# A nanobody against an aldo/keto reductase

The target is an aldo/keto reductase from the Terrabacteria group, possibly a single domain of it: MKSGIAREDVFLVSKVWIQDAGYDRTIRSFEKTLENLQTDYLDLYLIHMPYGDYYGSWRAMEKLYRDGRIKAIGVCNFEADRLVDLILSHEVMPAVNQIEIHPFCQQKELRKVMEMYDIRMTAWAPFVEGRSGIFQNDTLAAIGSAYNKTPAQVILRWLIQEGIAVIPKSVHRERIEENFMVDDFQLADAEMEKIRDMDTRDTMILAIRSLDEVYRLHEIRFEQ

The starting binder is a nanobody: QVQLQESGGGLVQAGGSLRLSCAASGTLFFLSVLGWYRQAPGKERELVASIGSQGSTNYADSVKGRFTISRDNAKNTVYLQMNSLKPEDTAVYYCAVREGRVKDPEGNYDYWGQGTQVTVSS

Predicted structure:
Amino acid sequence: MKSGIAREDVFLVSKVWIQDAGYDRTIRSFEKTLENLQTDYLDLYLIHMPYGDYYGSWRAMEKLYRDGRIKAIGVCNFEADRLVDLILSHEVMPAVNQIEIHPFCQQKELRKVMEMYDIRMTAWAPFVEGRSGIFQNDTLAAIGSAYNKTPAQVILRWLIQEGIAVIPKSVHRERIEENFMVDDFQLADAEMEKIRDMDTRDTMILAIRSLDEVYRLHEIRFEQ
Amino acid sequence: QVQLQESGGGLVQAGGSLRLSCAASGTLFFLSVLGWYRQAPGKERELVASIGSQGSTNYADSVKGRFTISRDNAKNTVYLQMNSLKPEDTAVYYCAVREGRVKDPEGNYDYWGQGTQVTVSS
């Protein structure tokens, strides 16, 4: 536990990987995660990838949720069809779907589905992992200069105004906002529209439907 | 334990405005559906407005265009801006939070505030 911070003020997130998918495997992986984090519960637990026996994982997570061991359960990298099938097949609604979102991949169609079911959209790789010239982008730099802000700060402010969260593994929520200095400005509608126009409607980091990606991800193993 | 504390009620002249606030603690606020309900004497409690975790809003027909629900996730607070108030808006107003994700066809809320009185004089 972090010094000077009560457990209830810390938001802890973990994910179950492909190797631990399935009902019993997810429970064992969850218990090991709690042991490693030295805590009795998680705030958010996510299915990391829609591969393997993730319906078994979901049923395990539903049990853990009902038992109070997890405060919220959700998924990552679920496209609309898989997300809706999970919803229709189970009793607990996912609270979150964490997906690749940045100015070049904005997930507009998936967002509509998630709004329908009130599932919180959260972003990973909001800065494209530093690729594709994101920090040198002329549109973002021009917008930022009007406020004396960096392209990174513009991206974070854009996410906030779109209602898209960035949830780190383990931080105090107040520190996220303080550390980025993005609460002291607001993007105008015209500026938001300029950023919306940057969308390529395709992923740049994770190609969830690609056979190469399926093979690659199934080969990754994590030690506990 | 989830706690909800409402404020901002009171007596106001018809045509006036009030802003209700509800501070929440002990909940995963940013993942919750938030609502304002009201109950006039001798009537059933009714939904006034709701706002989802993604920001989608719904309003009772009787308040559309006059009331605005909003949320501030950084402050764990939900607001109801009430403009152009009418005597028929007189009621106890309740803040409600739905945190649970087990499917509930009735849409029940999990936690309720104590209520704040709004009285609109002619």

The site combines helix, strand and loop residues. Binder CDR1 lies against target Phe11, Lys71, Val96 and Ile167, CDR2 meets Glu115, Asp118 and Arg120, and CDR3 reaches Tyr65 and the stretch from Ile87 to Ala95. Numbering is sequential along each chain and follows no antibody scheme.

All structures and binding changes here are computational predictions, not observations. Each trial modifies the best design so far, called the template.

## Asp118 and the Glu91 loop

Trial 1, G52T/S53G/V102P, is predicted to be strongly harmful. The variant cannot be placed reliably on the target. In the template, binder Ser53 hydrogen-bonds to target Asp118 through both side chain and backbone, while Gly52 and Val102 only graze the surface. Losing the serine hydroxyl is a plausible cause, though proline could also distort CDR3.

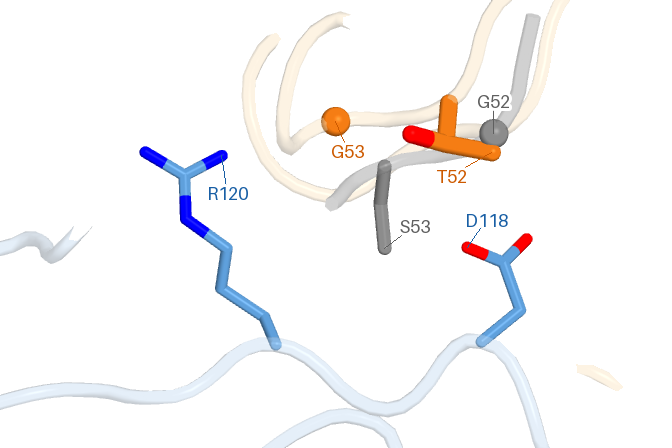
S53G and G52T near target Asp118 and Arg120, with old side chains gray, new ones orange and target residues blue. Each close-up shows one of several predicted models, with close polar atoms joined by dashes; the description keeps to bonds found in a majority of the models.

Trial 2 makes V102T/K103R, also predicted to be very harmful. Binder Lys103 donates hydrogen bonds to the backbone of target Ile87 and His90. Arginine keeps the His90 bond but loses the Ile87 bond and some packing against Glu91, while Thr102 stays peripheral. Lysine's compact tip may fit these carbonyls better than a flat guanidinium group.

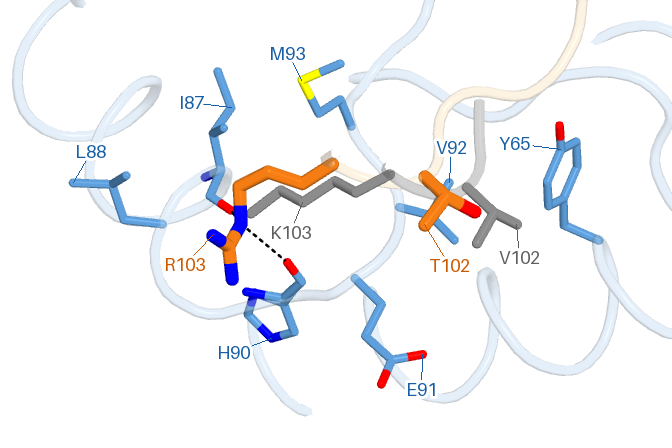
K103R and V102T beside target Tyr65, Ile87, His90, Glu91 and Met93.

For trial 3, L31F/S53G, the prediction is again severely harmful, and no dependable pose emerges. Binder Leu31 normally rests against target Val96 and Arg120, where a rigid ring may not fit. The Ser53 hydroxyl is also gone, so either edit could be responsible.

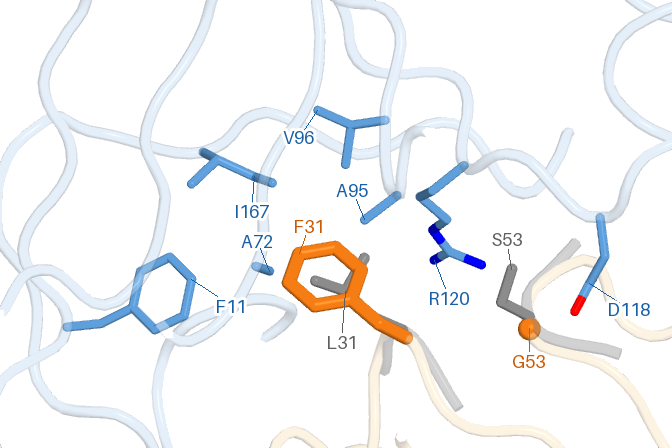
L31F and S53G with target Val96, Asp118 and Arg120.

## The Phe11 patch and its neighbouring surfaces

Trial 4, L28Y/G52L/V102A, is predicted to be harmless but no better, so the template stays. Binder Tyr28 keeps leucine's contacts with target Phe11 and Lys71 and adds hydrogen bonds to Asp43 and Arg173. Leu52 settles against Asp118, and Ala102 remains marginal. However, binder Ser53 and Gln54 each lose a bond to the target backbone, which may offset the gains.

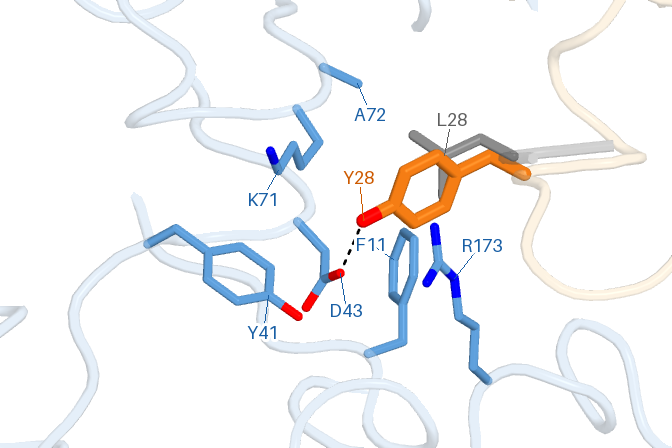
L28Y among target Phe11, Asp43, Lys71 and Arg173.

G100L/V102L, in trial 5, is predicted to be highly harmful. Its binding pose is uncertain. Binder Gly100 and Val102 only brush target Tyr65, but they flank Arg101, which bonds to Tyr65, Met93 and Asp118. Added bulk, or the loss of glycine's flexibility, might displace that arginine.

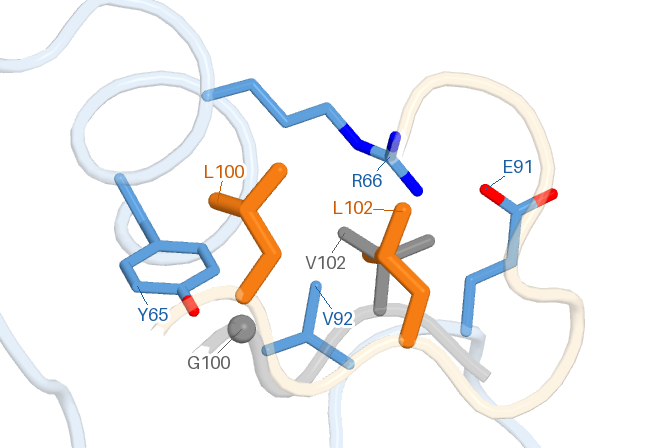
G100L and V102L near target Tyr65, Arg66, Glu91 and Val92.

Trial 6 pairs G52L/S56Y and is predicted to be harmful. Binder Leu52 again lies against target Asp118, and the same two bonds from Ser53 and Gln54 disappear. Ser56 had a light contact with target Glu115, whereas Tyr56 finds no lasting partner. Since Leu52 was tolerated in trial 4, tyrosine is the likelier cause, although the accompanying edits differ.

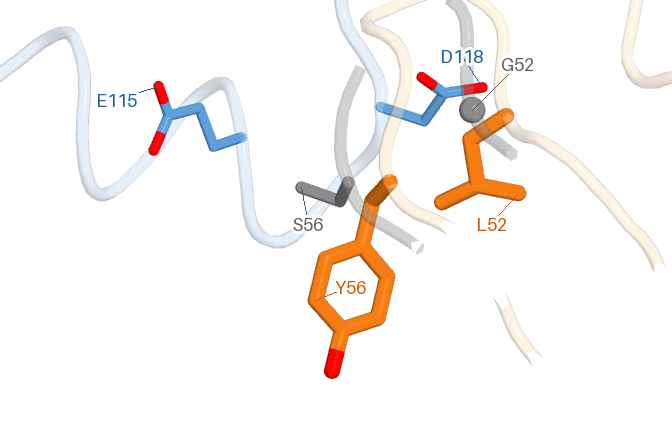
G52L and S56Y near target Glu115 and Asp118.

The prediction for trial 7, L28E/S53N, is strongly harmful. The model finds no convincing placement. Glutamate puts a charge where binder Leu28 met the ring of target Phe11, and asparagine may be too long to reproduce serine's bonds to Asp118.

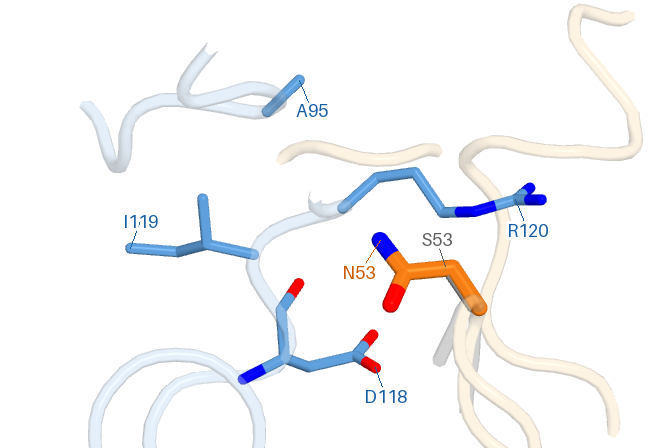
S53N, laid onto the template's pose, with target Ala95, Asp118, Ile119 and Arg120.

In trial 8, L28P/G100N is predicted to be harmful. Binder Pro28 loses target Lys71 and only skims Phe11, while Asn100 remains at the fringe of Tyr65. Binder Arg101 gains a bond to the Pro94 backbone, apparently too little to make up for the thinner packing at position 28.

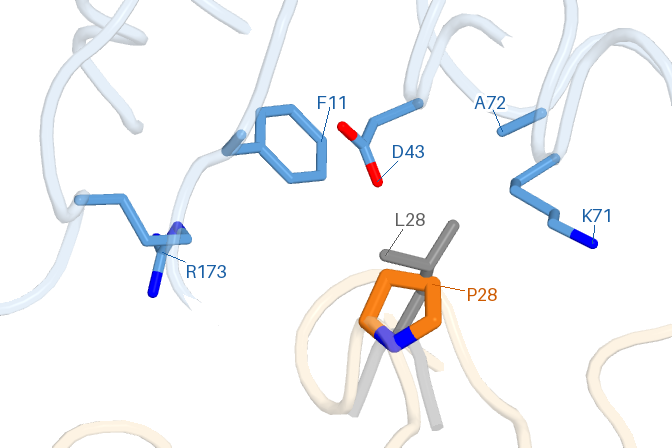
L28P facing target Phe11, Asp43 and Lys71.

Trial 9, S53D/E99Q, is predicted to be severely harmful. No trustworthy pose results. Binder Glu99 had little contact with the target, but Asp53 would bring a negative charge up to target Asp118, making repulsion a reasonable suspect. Every Ser53 replacement so far has fared very poorly, though always alongside other edits.

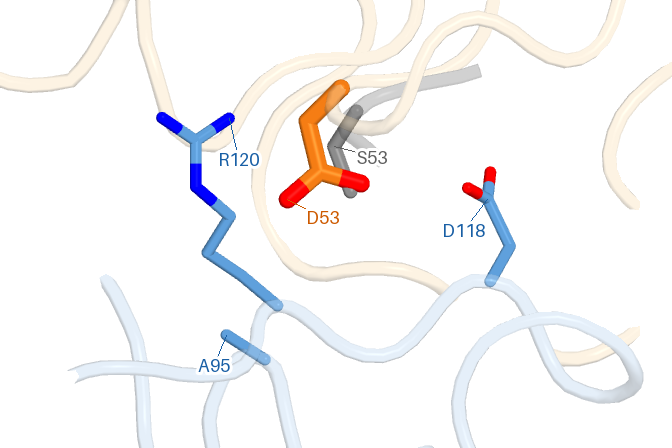
S53D near target Ala95, Asp118 and Arg120.

## The edge around Glu115

Trial 10, T27V/Q54V, is predicted to be helpful and becomes the template. Binder Val54 gives up glutamine's bond to the target Met121 backbone but keeps its own backbone bond to Asp118, and now nestles against Asp118 as well as Glu115 and Arg120. Charged side chains have nonpolar stems, which a compact hydrophobic residue can cover. Position 27 has no stable contact before or after, so Val54 is the more evident explanation, though it is not tested alone.

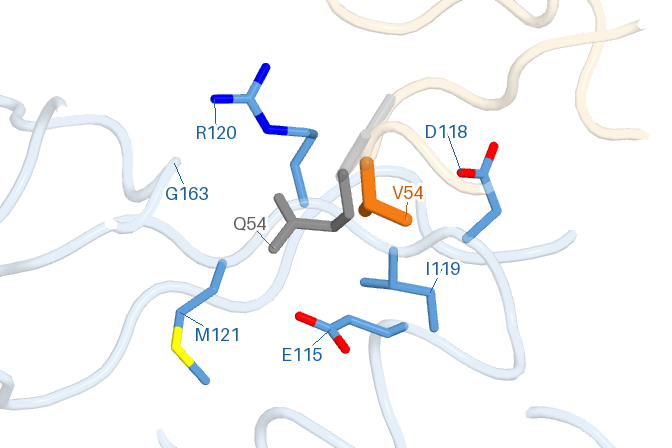
Q54V among target Glu115, Asp118, Arg120 and Met121.

G26T/S56R, trial 11, is predicted to be neutral and is not kept. Binder Thr26 stays clear of the target, and Arg56 only grazes Glu115 and Met116, forming no salt bridge. Binder Val27 now reaches target Asp9 and Phe11, but Arg101 loses its salt bridge to Asp118 and a bond to Pro94, so the changes may cancel.

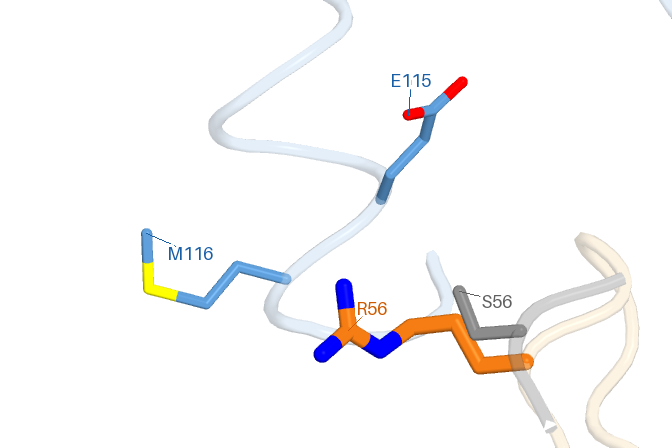
S56R beside target Glu115 and Met116.

Trial 12 makes G26T/G52L/S56R, which is predicted to be helpful, and all three edits enter the template. Only Leu52 separates it from trial 11, so leucine earns the credit in this setting. It covers target Asp118, which glycine hardly reached, and Arg56 now hydrogen-bonds to the Glu115 backbone. The gain comes despite the loss of one Ser53 bond and the Arg101 salt bridge. Leu52 brought no overall gain in trials 4 and 6, so its value seems to depend on the surrounding residues.

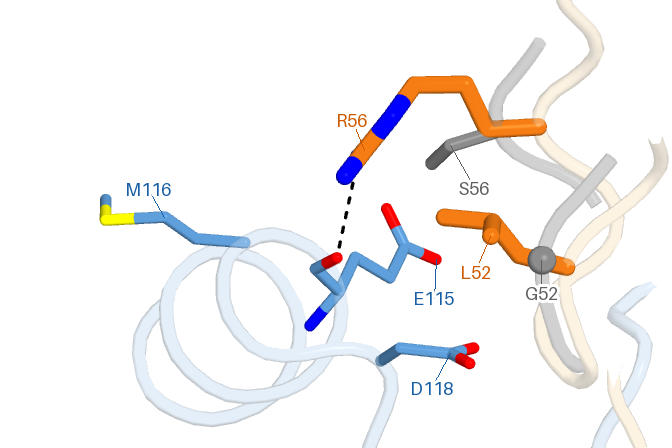
G52L and S56R with target Glu115, Met116 and Asp118.

## CDR3 beside Tyr65

Trial 13, V33T/V102T, is predicted to be harmless, with no gain to carry forward. Binder position 33 remains at the margin of target Asp118. Thr102 loosens the contact that Val102 makes with Tyr65 in this template, while the Arg101 salt bridge returns. This tolerance of threonine suggests that K103R was the main problem in trial 2.

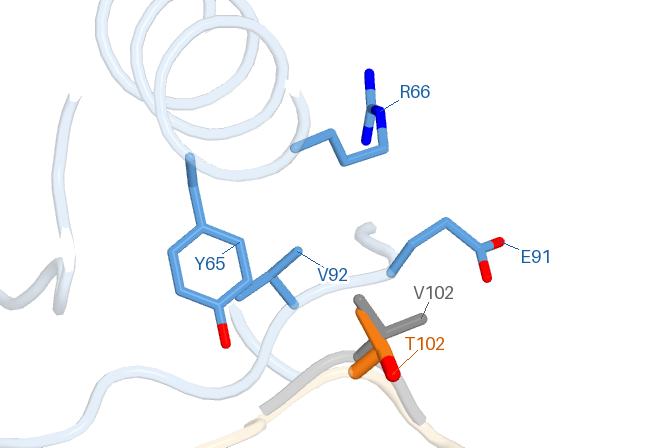
V102T near target Tyr65, Glu91 and Val92.

In trial 14, V102T/D104G/P105L is predicted to be helpful and becomes the template. Binder Thr102 again sits lightly by target Tyr65, and the Arg101 salt bridge is restored. Both also happened in trial 13, and positions 104 and 105 have no persistent target contact, so the contacts do not explain the gain. A change in loop shape or charge is possible.

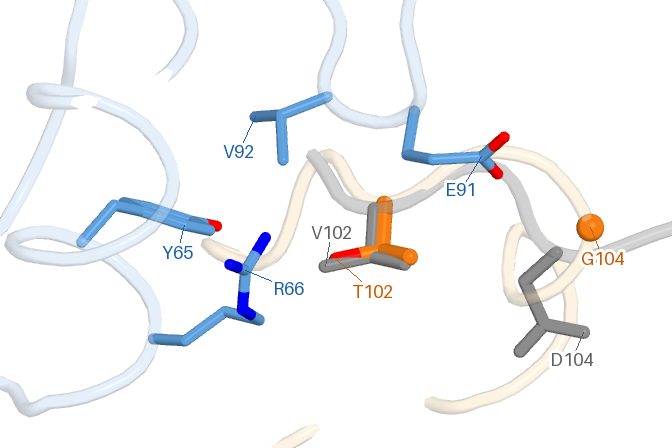
V102T and D104G with target Tyr65, Arg66, Glu91 and Val92.

## Either side of Arg120

Trial 15, T26G/V27T/V54R, is predicted to be very harmful. The first two edits restore starting residues, and binder Thr27 keeps its contacts with target Asp9 and Phe11 while adding a bond to Asp43. Arg54 replaces valine's snug packing with a salt bridge to Glu115 and a bond to the Gly163 backbone, but approaches target Arg111 and Arg120. Binder Phe30 also loses Ala165 and Ile167. Repulsion and lost packing probably outweigh the new bonds.

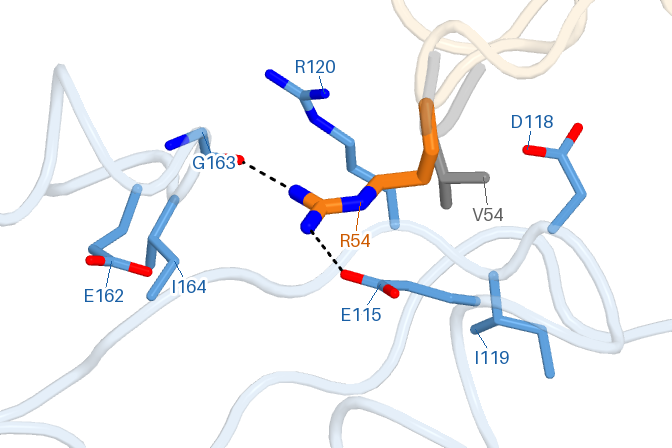
V54R among target Glu115, Asp118, Arg120 and Gly163.

L28F/F30L, in trial 16, is predicted to be harmful. Binder Phe28 retains target Phe11 and Lys71 and adds Asp43. Leu30, however, contacts only Arg120, leaving the hydrophobic patch of Phe11, Ala165 and Ile167 that Phe30 covered. Binder Arg71 also comes near the like-charged target Arg120. As an aromatic residue at 28 was tolerated in trial 4, losing the ring at 30 is the likelier cause.

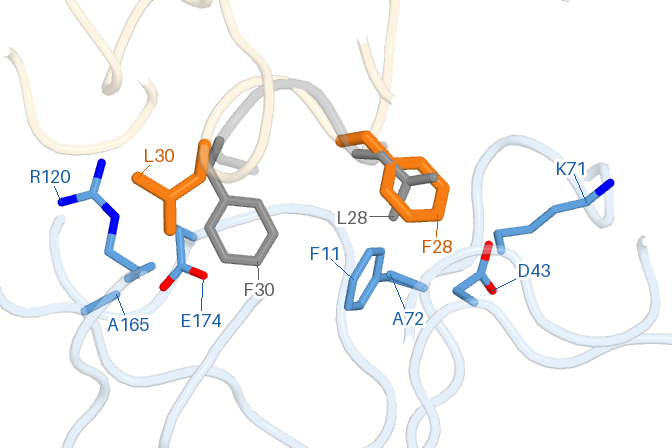
L28F and F30L with target Phe11, Lys71, Arg120 and Ala165.

## What the target asks of a binder

The best design comes from trial 14 and carries G26T/T27V/G52L/Q54V/S56R/V102T/D104G/P105L. Its modelled interface is confident, and it is predicted to bind far better than the start.

Its sequence is: QVQLQESGGGLVQAGGSLRLSCAASTVLFFLSVLGWYRQAPGKERELVASILSVGRTNYADSVKGRFTISRDNAKNTVYLQMNSLKPEDTAVYYCAVREGRTKGLEGNYDYWGQGTQVTVSS

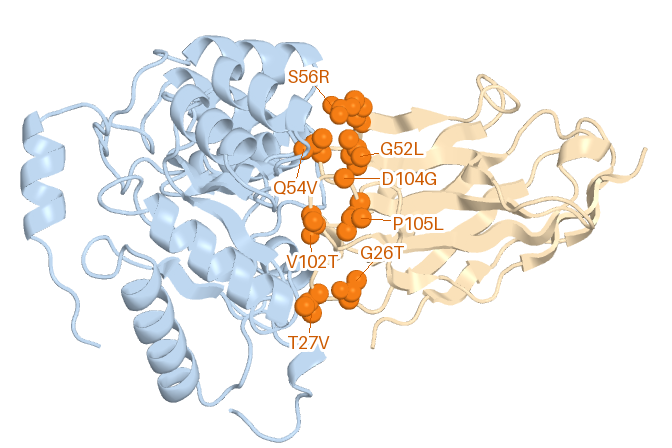
The final complex, with the target pale blue, the binder pale orange and side chains that differ from the start as orange spheres.

The predictions favor a hydrophobic CDR1: Phe30 over target Phe11, Ala165 and Ile167, Leu31 against Val96 and Arg120, and leucine, or perhaps tyrosine, at 28. In CDR2 they favor a small hydroxyl, Ser53, bonded to target Asp118 and flanked by nonpolar Leu52 and Val54, with Arg56 reaching the backbone of Glu115 and Met116. In CDR3 they favor Lys103 against the target's backbone carbonyls, and Arg101, never itself edited, spanning Tyr65, Met93 and Asp118.

They argue against replacing Ser53, Gly100 or Lys103, enlarging Leu31, shrinking Phe30, or placing proline or glutamate at 28, tyrosine at 56 or arginine at 54. These cautions are inferred from combined edits. Overall, the predictions favor keeping the existing polar anchors and adding close nonpolar packing around them.